The target is a carrier domain-containing protein from Oxalobacteraceae: MSDFNNRAALEQKIADILRKLLMIEDDIVLDVKADLVGQIGLDSIEAFDAVATLHEILGESIPTTFNPKASNSIDLLSTYIFQQFGDTGVGKILAVDIDELNMADADDSL

The starting antibody Fv, with heavy chain (HC) and light chain (LC) each numbered sequentially: VH: EVQLVESGGGLIQPGGSLRLSCAASGLTFILRYMSWVRQAPGKGLEWVSVILYLGTKYYADSVKGRFTISRDNSKNTLYLQMNSLRAEDTAVYYCARWNRGVPSWGQGTLVTVSS VL: DIQMTQSPSSLSASVGDRVTITCQASQDITISENWYQQKPGKAPKLLIYDRSKRQTGVPSRFSGSGSGTDFTFTISSLQPEDIATYYCQQINTNTSTFGQGTRLEIK

This is the structural model for those sequences.
């Protein structure tokens, strides 16, 4: 409903996705506004891996105009998702079940 | 620490097919952001393909349509299916994995495409 | 595709010399830029990642710097064991390219 309610939920879901993808310990608190490099030692390959997985969830290619600064914080990632994909994209991210977010087998190389 | 071992290379005629494997061993690593890189004899490194967390695949233009990257997470193994092989595909093929900014490389497996 | 132009293609230097290798990208590099060492018959070994971060176990004489399109790899005091070919790599979007390599020899 409200962009504010969706924004906070989106930020938390992105934090949960990052925790899963990067195997971040449960006792580490992720500040949505703080720089991810400082918080968890995220390097630019790991940041891009996270961005790529978010786009896989969205069913979208990463735009050629993508600004990597959007991956500097959970707050900036949330802004990017809202601006680029709107409520539809936000809904897709919010629908992610973290327990089912598993690295996919790639079938049928037969 | 992750160790990567490539296998499946060999001599094949043009037009043939080979399937390369990259077996990962070591502590508890899920194969994500895995790639293949090749090196023709006496030449430099050439990126070939990557597979992402949810299975999305990308390929260099030189192999697109002929090569397929895949993985089997239960076996910690990455694959490269190579079809319609050409002489210019002759190379040592390496697999690589990123972990916290550090790629692990295998020792490579040689593919020779010659009549 | 982003091209990485690596210079020089070969280099001969004495033990103790400062060695500099450069890479120039055809477009701004947005994700990462790395440097690898490859000794004959061996797999490449990562030395520098994320433009300037030294991989664990890599001697402090190796360094990297740069941004945008211009990247530099430096060996501050060349050692005999540094004979190798060195490659830069860019990662941009979901693809990657390597420089053509710099073969380093000891005089």
């Amino acid at each position: 409903m409200s962009d504010f309610n969706n924004r906070a939920a989106l930020e938390q879901k992105i934090a949960d996705i990052l925790r899963k993808l990067l195997m971040i310990e449960d006792d580490i608190v992720l500040d949505v506004k703080a720089d991810l490099v400082g918080q968890i030692g995220l390097d630019s390959i790991e940041a891009f891996d996270a961005v790529a997985t978010l786009h896989e969830i969205l069913g979208e290619s990463i735009p050629t105009t993508f600004n990597p600064k959007a991956s500097n914080s959970i707050d900036l990632l949330s802004t990017y998702i809202f601006q680029q994909f709107g409520d539809t994209g936000v809904g897709k991210i919010l629908a992610v079940d973290i327990d089912e977010l598993n690295m996919a087998d790639a079938d049928d190389s037969l | 620490e992750v160790q990567l071992v490539e296998s499946g290379g060999g001599l094949i005629q043009p037009g043939g097919s080979l399937r390369l494997s990259c077996a990962a061993s070591g502590l508890t690593f899920i194969l994500r952001y895995m790639s293949w890189v090749r090196q023709a004899p006496g030449k430099g490194l050439e990126w070939v393909s990557v597979i992402l967390y949810l299975g999305t695949k990308y390929y260099a233009d030189s192999v697109k349509g002929r090569f397929t990257i895949s993985r089997d997470n239960s076996k910690n193994t990455l694959y490269l299916q190579m079809n319609s092989l050409r002489a210019e595909d002759t190379a040592v093929y390496y697999c690589a994995r990123w972990n916290r900014g550090v790629p692990s490389w295998g020792q490579g497996t040689l593919v020779t495409v010659s009549s | 595709d982003i091209q990485m132009t690596q210079s020089p293609s070969s280099l001969s230097a004495s033990v103790g010399d400062r060695v500099t290798i450069t890479c120039q990208a055809s477009q701004d590099i947005t994700i990462s830029e790395n440097w690898y060492q490859q000794k004959p018959g061996k797999a490449p070994k990562l030395l520098i990642y994320d433009r300037s971060k030294r991989q664990t176990g890599v001697p402090s004489r190796f360094s990297g710097s740069g941004s945008g399109t211009d990247f530099t790899f430096t060996i501050s005091s060349l050692q005999p064991e540094d004979i190798a070919t060195y490659y830069c790599q860019q990662i941009n979007t979901n693809t990657s390219t390597f420089g053509q390599g710099t073969r380093l020899e000891i005089k």

All structures and binding outcomes here are computed predictions, and none is measured in an assay.

## Variant 1

Problem: HC Y33 packs against target D49, and HC L52 against target E56. Is HC Y33P+L52W harmful or helpful?

Solution: Very harmful, the prediction says. No reliable complex emerges. Tryptophan may be too bulky here, but the two effects cannot be separated.

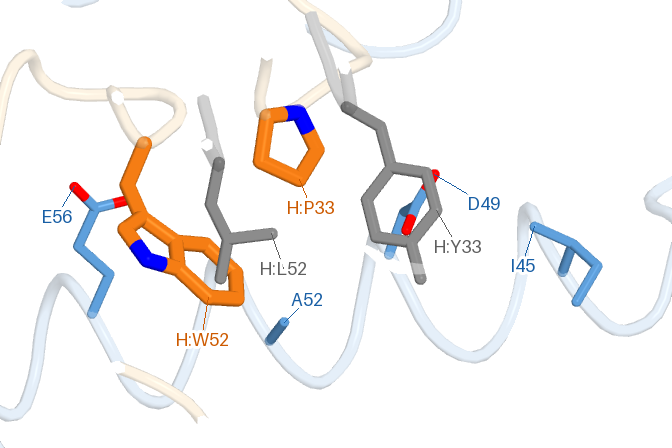
HC Y33P+L52W near target I45, D49, A52 and E56, with old side chains gray, new ones orange and target residues blue. In every panel, a dashed line is a polar contact in that particular model; the text follows the consensus of the predictions, so the two can differ.

## Variant 2

Problem: HC I30 touches target M23, and LC D50 hydrogen-bonds to target S44. Does HC I30M + LC D50Y improve recognition?

Solution: No, predicted recognition worsens. The methionine meets target M103, and the tyrosine reaches target V37 and N72. The binder shifts, perhaps to accommodate the ring, and loses several contacts with target E56.

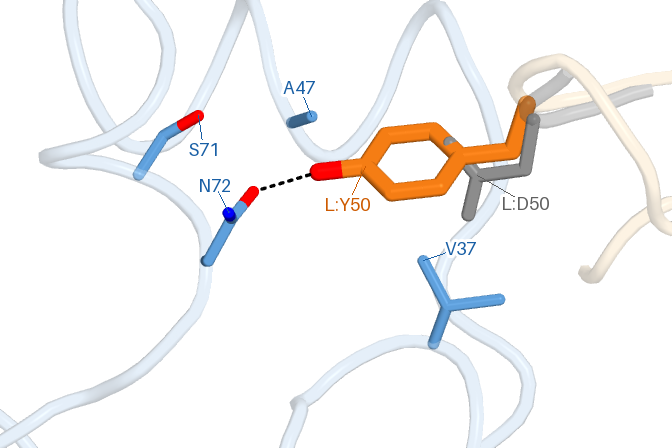
LC D50Y near target V37, A47, S71 and N72, with the old binder overlaid on the new pose.

## Variant 3

Problem: HC Y53 lies against target L21, T53, N102 and M103, and bonds to the target backbone at M103 and A104. LC N94 grazes target A52 and I62. Does binding get worse or better with HC Y53L + LC N94V?

Solution: Worse, by prediction. The pose moves, leaving the leucine only a backbone bond to target E56, while the valine skims target I62. Leucine probably cannot replace the ring's broad packing.

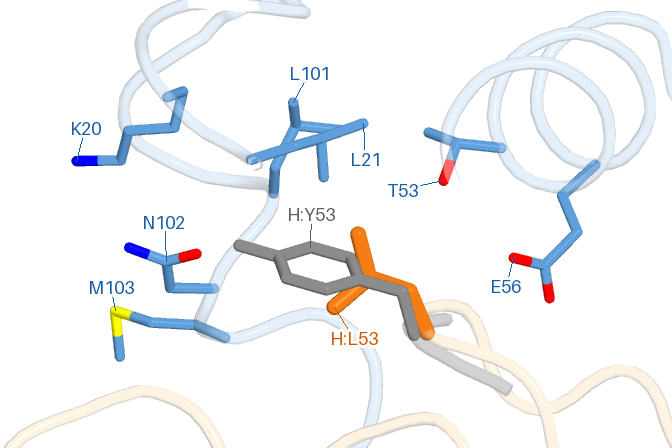
HC Y53L near target L21, T53, E56, N102 and M103.

## Variant 4

Problem: Beside HC Y53, HC L54 rests on target T53 and E56, with a backbone bond to the latter. Does HC Y53I+L54K weaken or strengthen the association?

Solution: It greatly weakens the predicted association, leaving no dependable pose. Losing the tyrosine is again a suspect, though burying lysine's charge could also be costly.

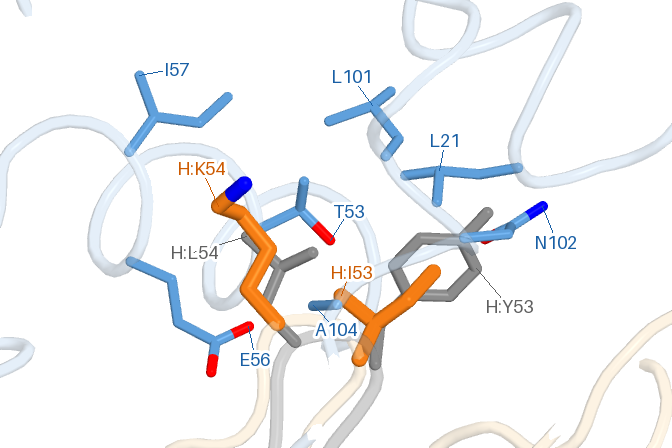
HC Y53I+L54K near target L21, T53, E56 and L101.

## Variant 5

Problem: HC L52 and L54 both touch target E56. Is HC L52V+L54M harmful or helpful?

Solution: Harmful, as modelled. The valine contacts target F48 instead, and the methionine extends to target L101. Backbone bonds from HC 54 to target E56 and HC Y53 to target A104 disappear, which may outweigh the new packing.

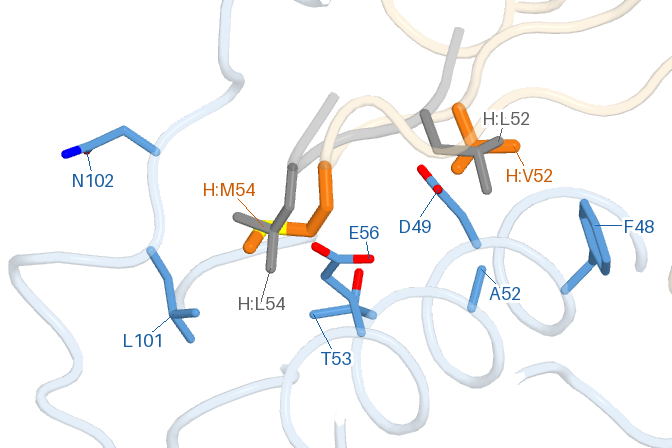
HC L52V+L54M near target F48, T53, E56 and L101.

## Variant 6

Problem: HC G101 has no steady contact, while LC D50 bonds to target S44. Does HC G101A + LC D50A improve recognition?

Solution: No; predicted recognition is about the same, and the baseline stays. HC A101 brushes target I45, and LC A50 makes no lasting contact. The bond to target S44 seems dispensable here, unless gains elsewhere mask its loss.

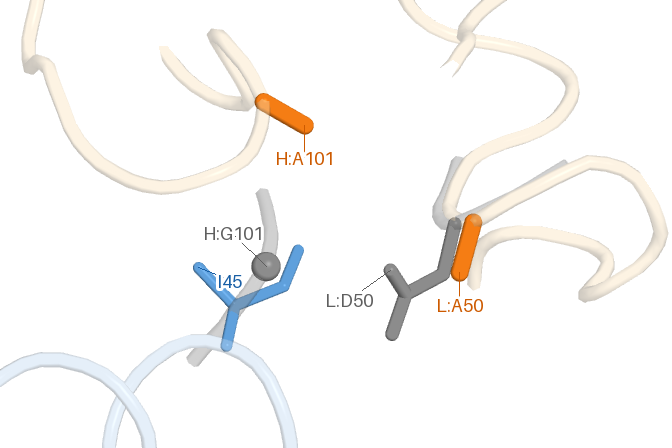
HC G101A + LC D50A near target I45, with the old binder overlaid on the new pose.

## Variant 7

Problem: HC R32 bonds to the backbone of target L21 and touches target M103; HC Y53 contacts both too. Does binding get worse or better with HC R32Y+Y53W?

Solution: Much worse, the model suggests, with no credible pose. Tyrosine lacks arginine's flexible reach, and two enlarged rings may crowd this patch.

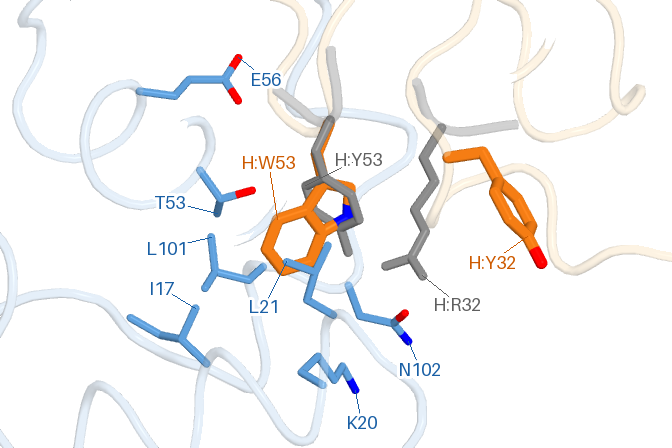
HC R32Y+Y53W near target K20, L21, T53 and N102.

## Variant 8

Problem: HC I30 packs against target M23, and HC L52 against target E56. Does HC I30S+L52Y weaken or strengthen the association?

Solution: It is predicted to do neither, so neither replacement is kept. The serine only grazes target M23 and M103, while the tyrosine covers target A52 and E56. A small loss and a small gain may cancel.

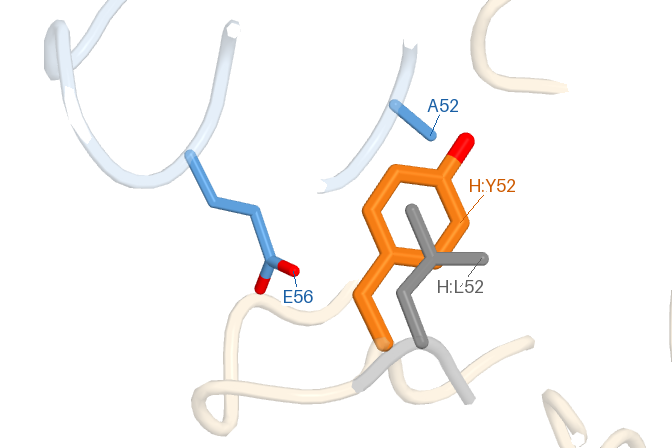
HC L52Y near target A52 and E56.

## Variant 9

Problem: HC I30 touches target M23, and HC N99 has no steady partner. Is HC I30S+N99S harmful or helpful?

Solution: Helpful, in the prediction, and both enter the baseline. HC S30 has no stable contact, and HC S99 lightly touches target I45 and D49. A smaller residue may let CDR-H3 settle against this helix, though these faint contacts explain little.

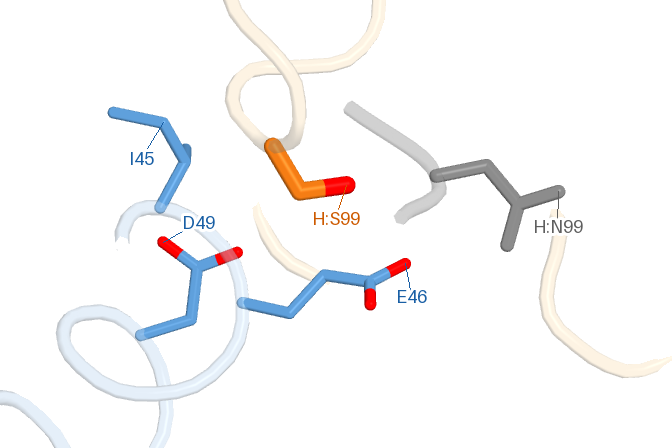
HC N99S near target I45, E46 and D49, with the old binder overlaid on the new pose.

## Variant 10

Problem: HC Y33 now packs on target D49 and bonds to its backbone and to target T53. LC D50 still bonds to target S44. Does HC Y33T + LC D50V improve recognition?

Solution: No, modelled recognition worsens. Neither new residue holds a contact, and HC R100 loses its salt bridge to target D43. Giving up so many polar interactions together probably accounts for the decline.

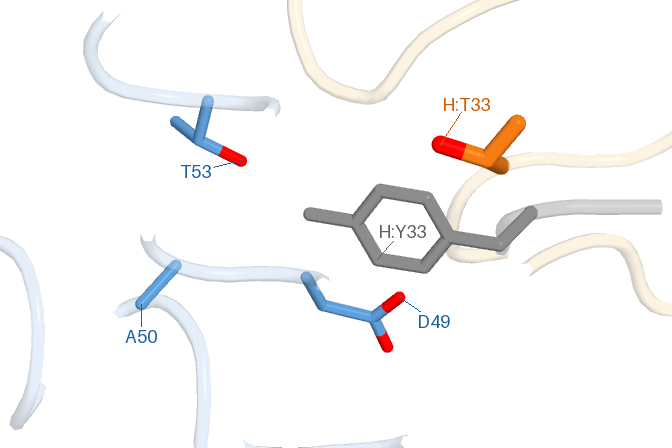
HC Y33T near target D49, A50 and T53.

## Variant 11

Problem: HC F29 grazes target M23, HC L52 touches target E56, LC I31 touches target F48, and LC D50 bonds to target S44. Does binding get worse or better with HC F29V+L52Y + LC I31L+D50P?

Solution: Worse, as computed. The valine loses touch, the tyrosine stays on target E56, and the leucine adds target I62 and F66. Proline packs against target S44 without bonding. The extra hydrophobic contact apparently cannot repay lost packing on target T53 and the broken salt bridge between HC R100 and target D43.

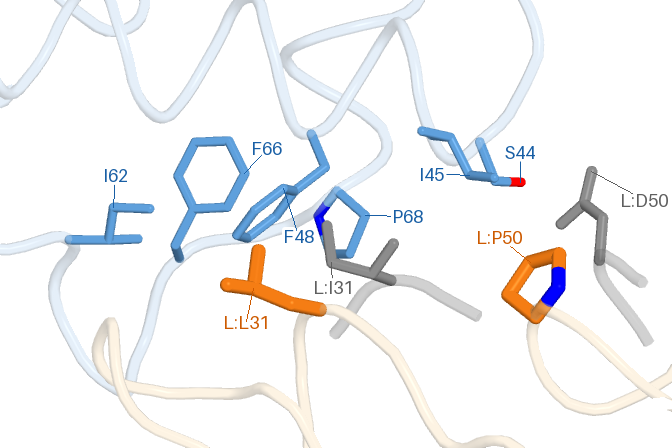
LC I31L+D50P near target S44, F48, I62 and F66.

## Variant 12

Problem: HC L54 packs against target T53, E56 and L101, with a backbone bond to target E56. LC Q55 has no steady contact. Does HC L54A + LC Q55H weaken or strengthen the association?

Solution: It strengthens the predicted association and becomes the baseline. The alanine still touches target T53 and E56, while the histidine engages nothing. The binder shifts, bringing HC Y33 onto target I45 and F48, and HC S30 to target N102. Less bulk at HC 54 plausibly permits this reseating, although the histidine may act indirectly.

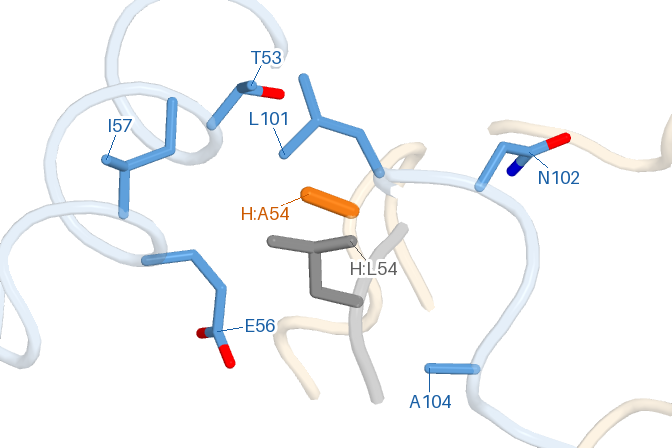
HC L54A near target T53, E56 and L101.

## Variant 13

Problem: Neither LC R54 nor LC N94 touches the target consistently. Is LC R54L+N94Y harmful or helpful?

Solution: Severely harmful, by prediction; no trustworthy complex forms. The contacts offer no explanation, though a clashing ring or an altered loop shape is conceivable.

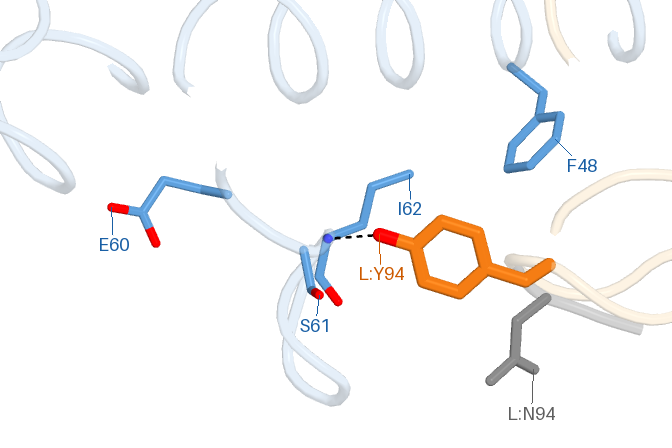
LC N94Y near target F48, E60, S61 and I62.

## Variant 14

Problem: HC S30 and the backbone of HC L31 bond to target N102. HC Y58 skims target F48 and I62, and LC T93 packs on target I62. Does HC S30G+L31G+Y58N + LC T93G improve recognition?

Solution: No, predicted recognition falls sharply. The glycines make only glancing contacts, the asparagine has no steady partner, and both bonds to target N102 vanish. Three glycines at once may remove too much packing and loosen the loops.

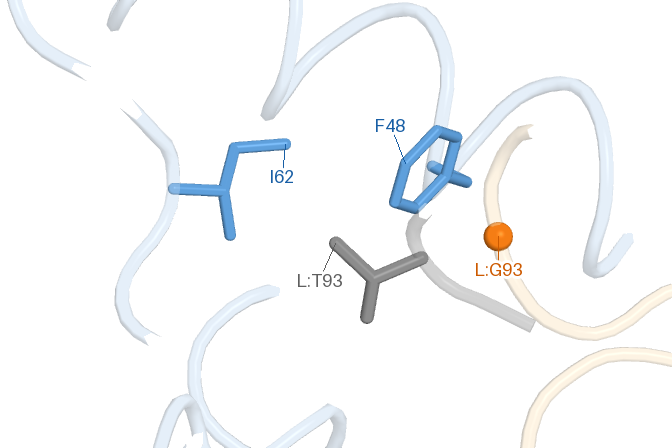
LC T93G near target F48 and I62.

## Variant 15

Problem: HC Y33 lies against target I45 and F48, and LC T93 against target I62. Does binding get worse or better with HC Y33P + LC T93I?

Solution: Better, the model predicts, and both join the baseline. The proline packs on target D49, and the isoleucine spans target F48 and I62, a hydrophobic patch that likely suits it better than threonine. Y33P also appears in variant 1, so its effect seems to depend on the surrounding residues.

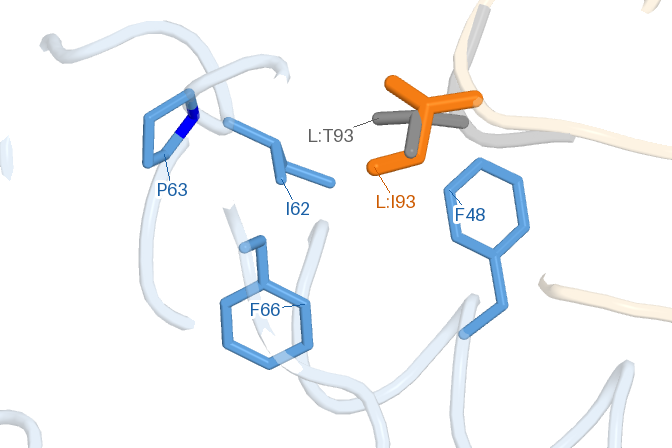
LC T93I near target F48, I62, P63 and F66.

## Variant 16

Problem: HC L31 now touches target M23, while HC V102, HC P103 and LC N92 have no steady contacts. Does HC L31G+V102D+P103I + LC N92G weaken or strengthen the association?

Solution: It strengthens the modelled association, and all four carry forward. HC G31 makes a backbone bond to target N102, and LC G92 grazes target F48. HC D102 and I103 stay out of contact but may reshape CDR-H3, since HC G101 gains a backbone bond to target D43. No single replacement can claim the gain.

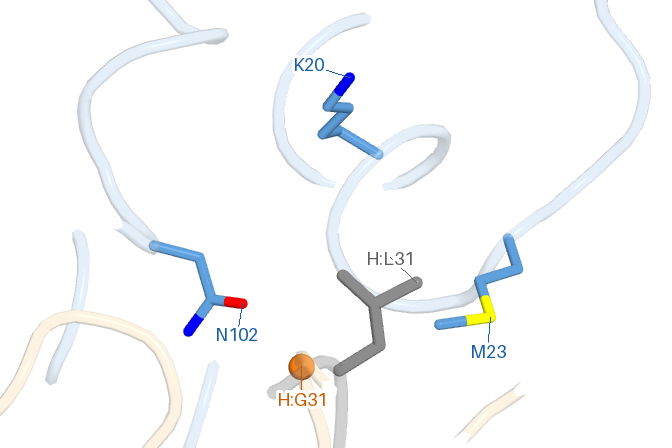
HC L31G near target K20, M23 and N102.

## Variant 17

Problem: HC S30 brushes target M23 and N102, HC P33 packs on target D49, and HC A54 on target T53 and E56. HC I103 has no steady partner. Is HC S30G+P33Y+A54L+I103R harmful or helpful?

Solution: Very harmful, as computed. The glycine skims target M103, the tyrosine returns to target I45 and F48, and the leucine regains target L101. The arginine even forms salt bridges with target D43 and E46. Yet HC L52 and Y53 lose hold of target D49, suggesting that the restored bulk unseats CDR-H2.

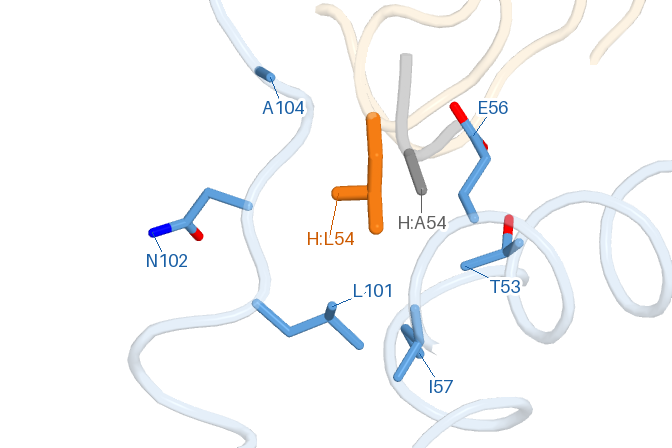
HC A54L near target T53, E56 and L101.

## Variant 18

Problem: HC R32 bonds to the backbone of target L21 and L22, and HC A54 touches target T53 and E56. Does HC R32V+A54F improve recognition?

Solution: No, predicted recognition worsens greatly. Valine cannot make arginine's bonds. The phenylalanine packs widely, including on target L21, L101 and N102, but the pose shifts and HC Y53 loses the latter two. The new ring probably competes for the tyrosine's place.

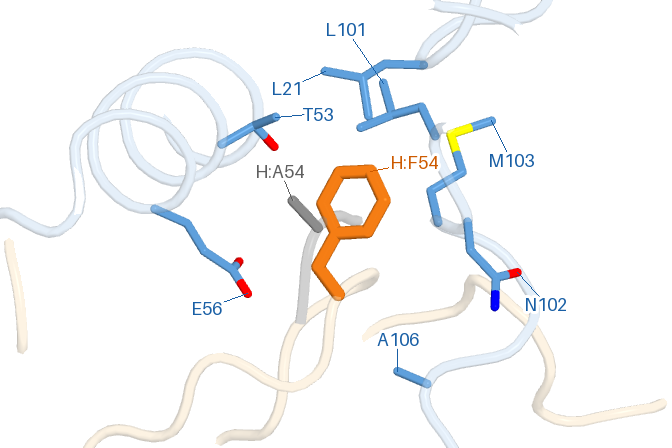
HC R32V+A54F is represented by the A54F site, near target L21, T53, L101 and N102.

## What the predictions favor

The best design is variant 16, predicted to bind far better than the start and with a confidently modelled interface. It carries HC I30S+L31G+Y33P+L54A+N99S+V102D+P103I and LC Q55H+N92G+T93I.

Its sequence: VH: EVQLVESGGGLIQPGGSLRLSCAASGLTFSGRPMSWVRQAPGKGLEWVSVILYAGTKYYADSVKGRFTISRDNSKNTLYLQMNSLRAEDTAVYYCARWSRGDISWGQGTLVTVSS VL: DIQMTQSPSSLSASVGDRVTITCQASQDITISENWYQQKPGKAPKLLIYDRSKRHTGVPSRFSGSGSGTDFTFTISSLQPEDIATYYCQQIGINTSTFGQGTRLEIK

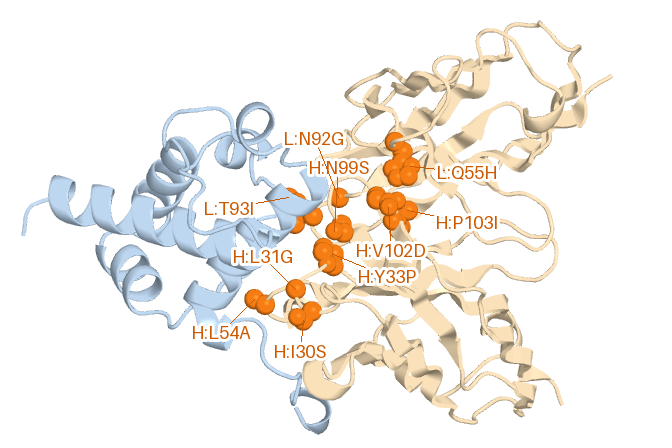
The whole final complex, with the target pale blue, the binder pale orange and side chains that differ from the start as orange spheres.

The predictions favor keeping arginine at HC 32, bonding to the backbone of target L21 and L22, and tyrosine at HC 53, packing on target L21, L101 and N102. Every variant replacing either fares worse, though always alongside another change. Around them, compact residues appear to fit best: HC G31, P33 and A54.

The hydrophobic patch at target F48 and I62 suits nonpolar packing, supplied by LC I93 and, at target F48, by LC I31 and HC L52 and Y58. HC W98 and LC I91 cover target I45. The acidic surface takes complementary partners: HC R100 for target E46, HC K57 for target D105, and hydrogen bonds from HC W98 to target D43 and HC T56 to target E56. LC D50 bonds to target S44.

The predictions argue against bulk at HC 54, against stripping several contacting side chains at once, and against adding packing or salt bridges that displace CDR-H2 from the target.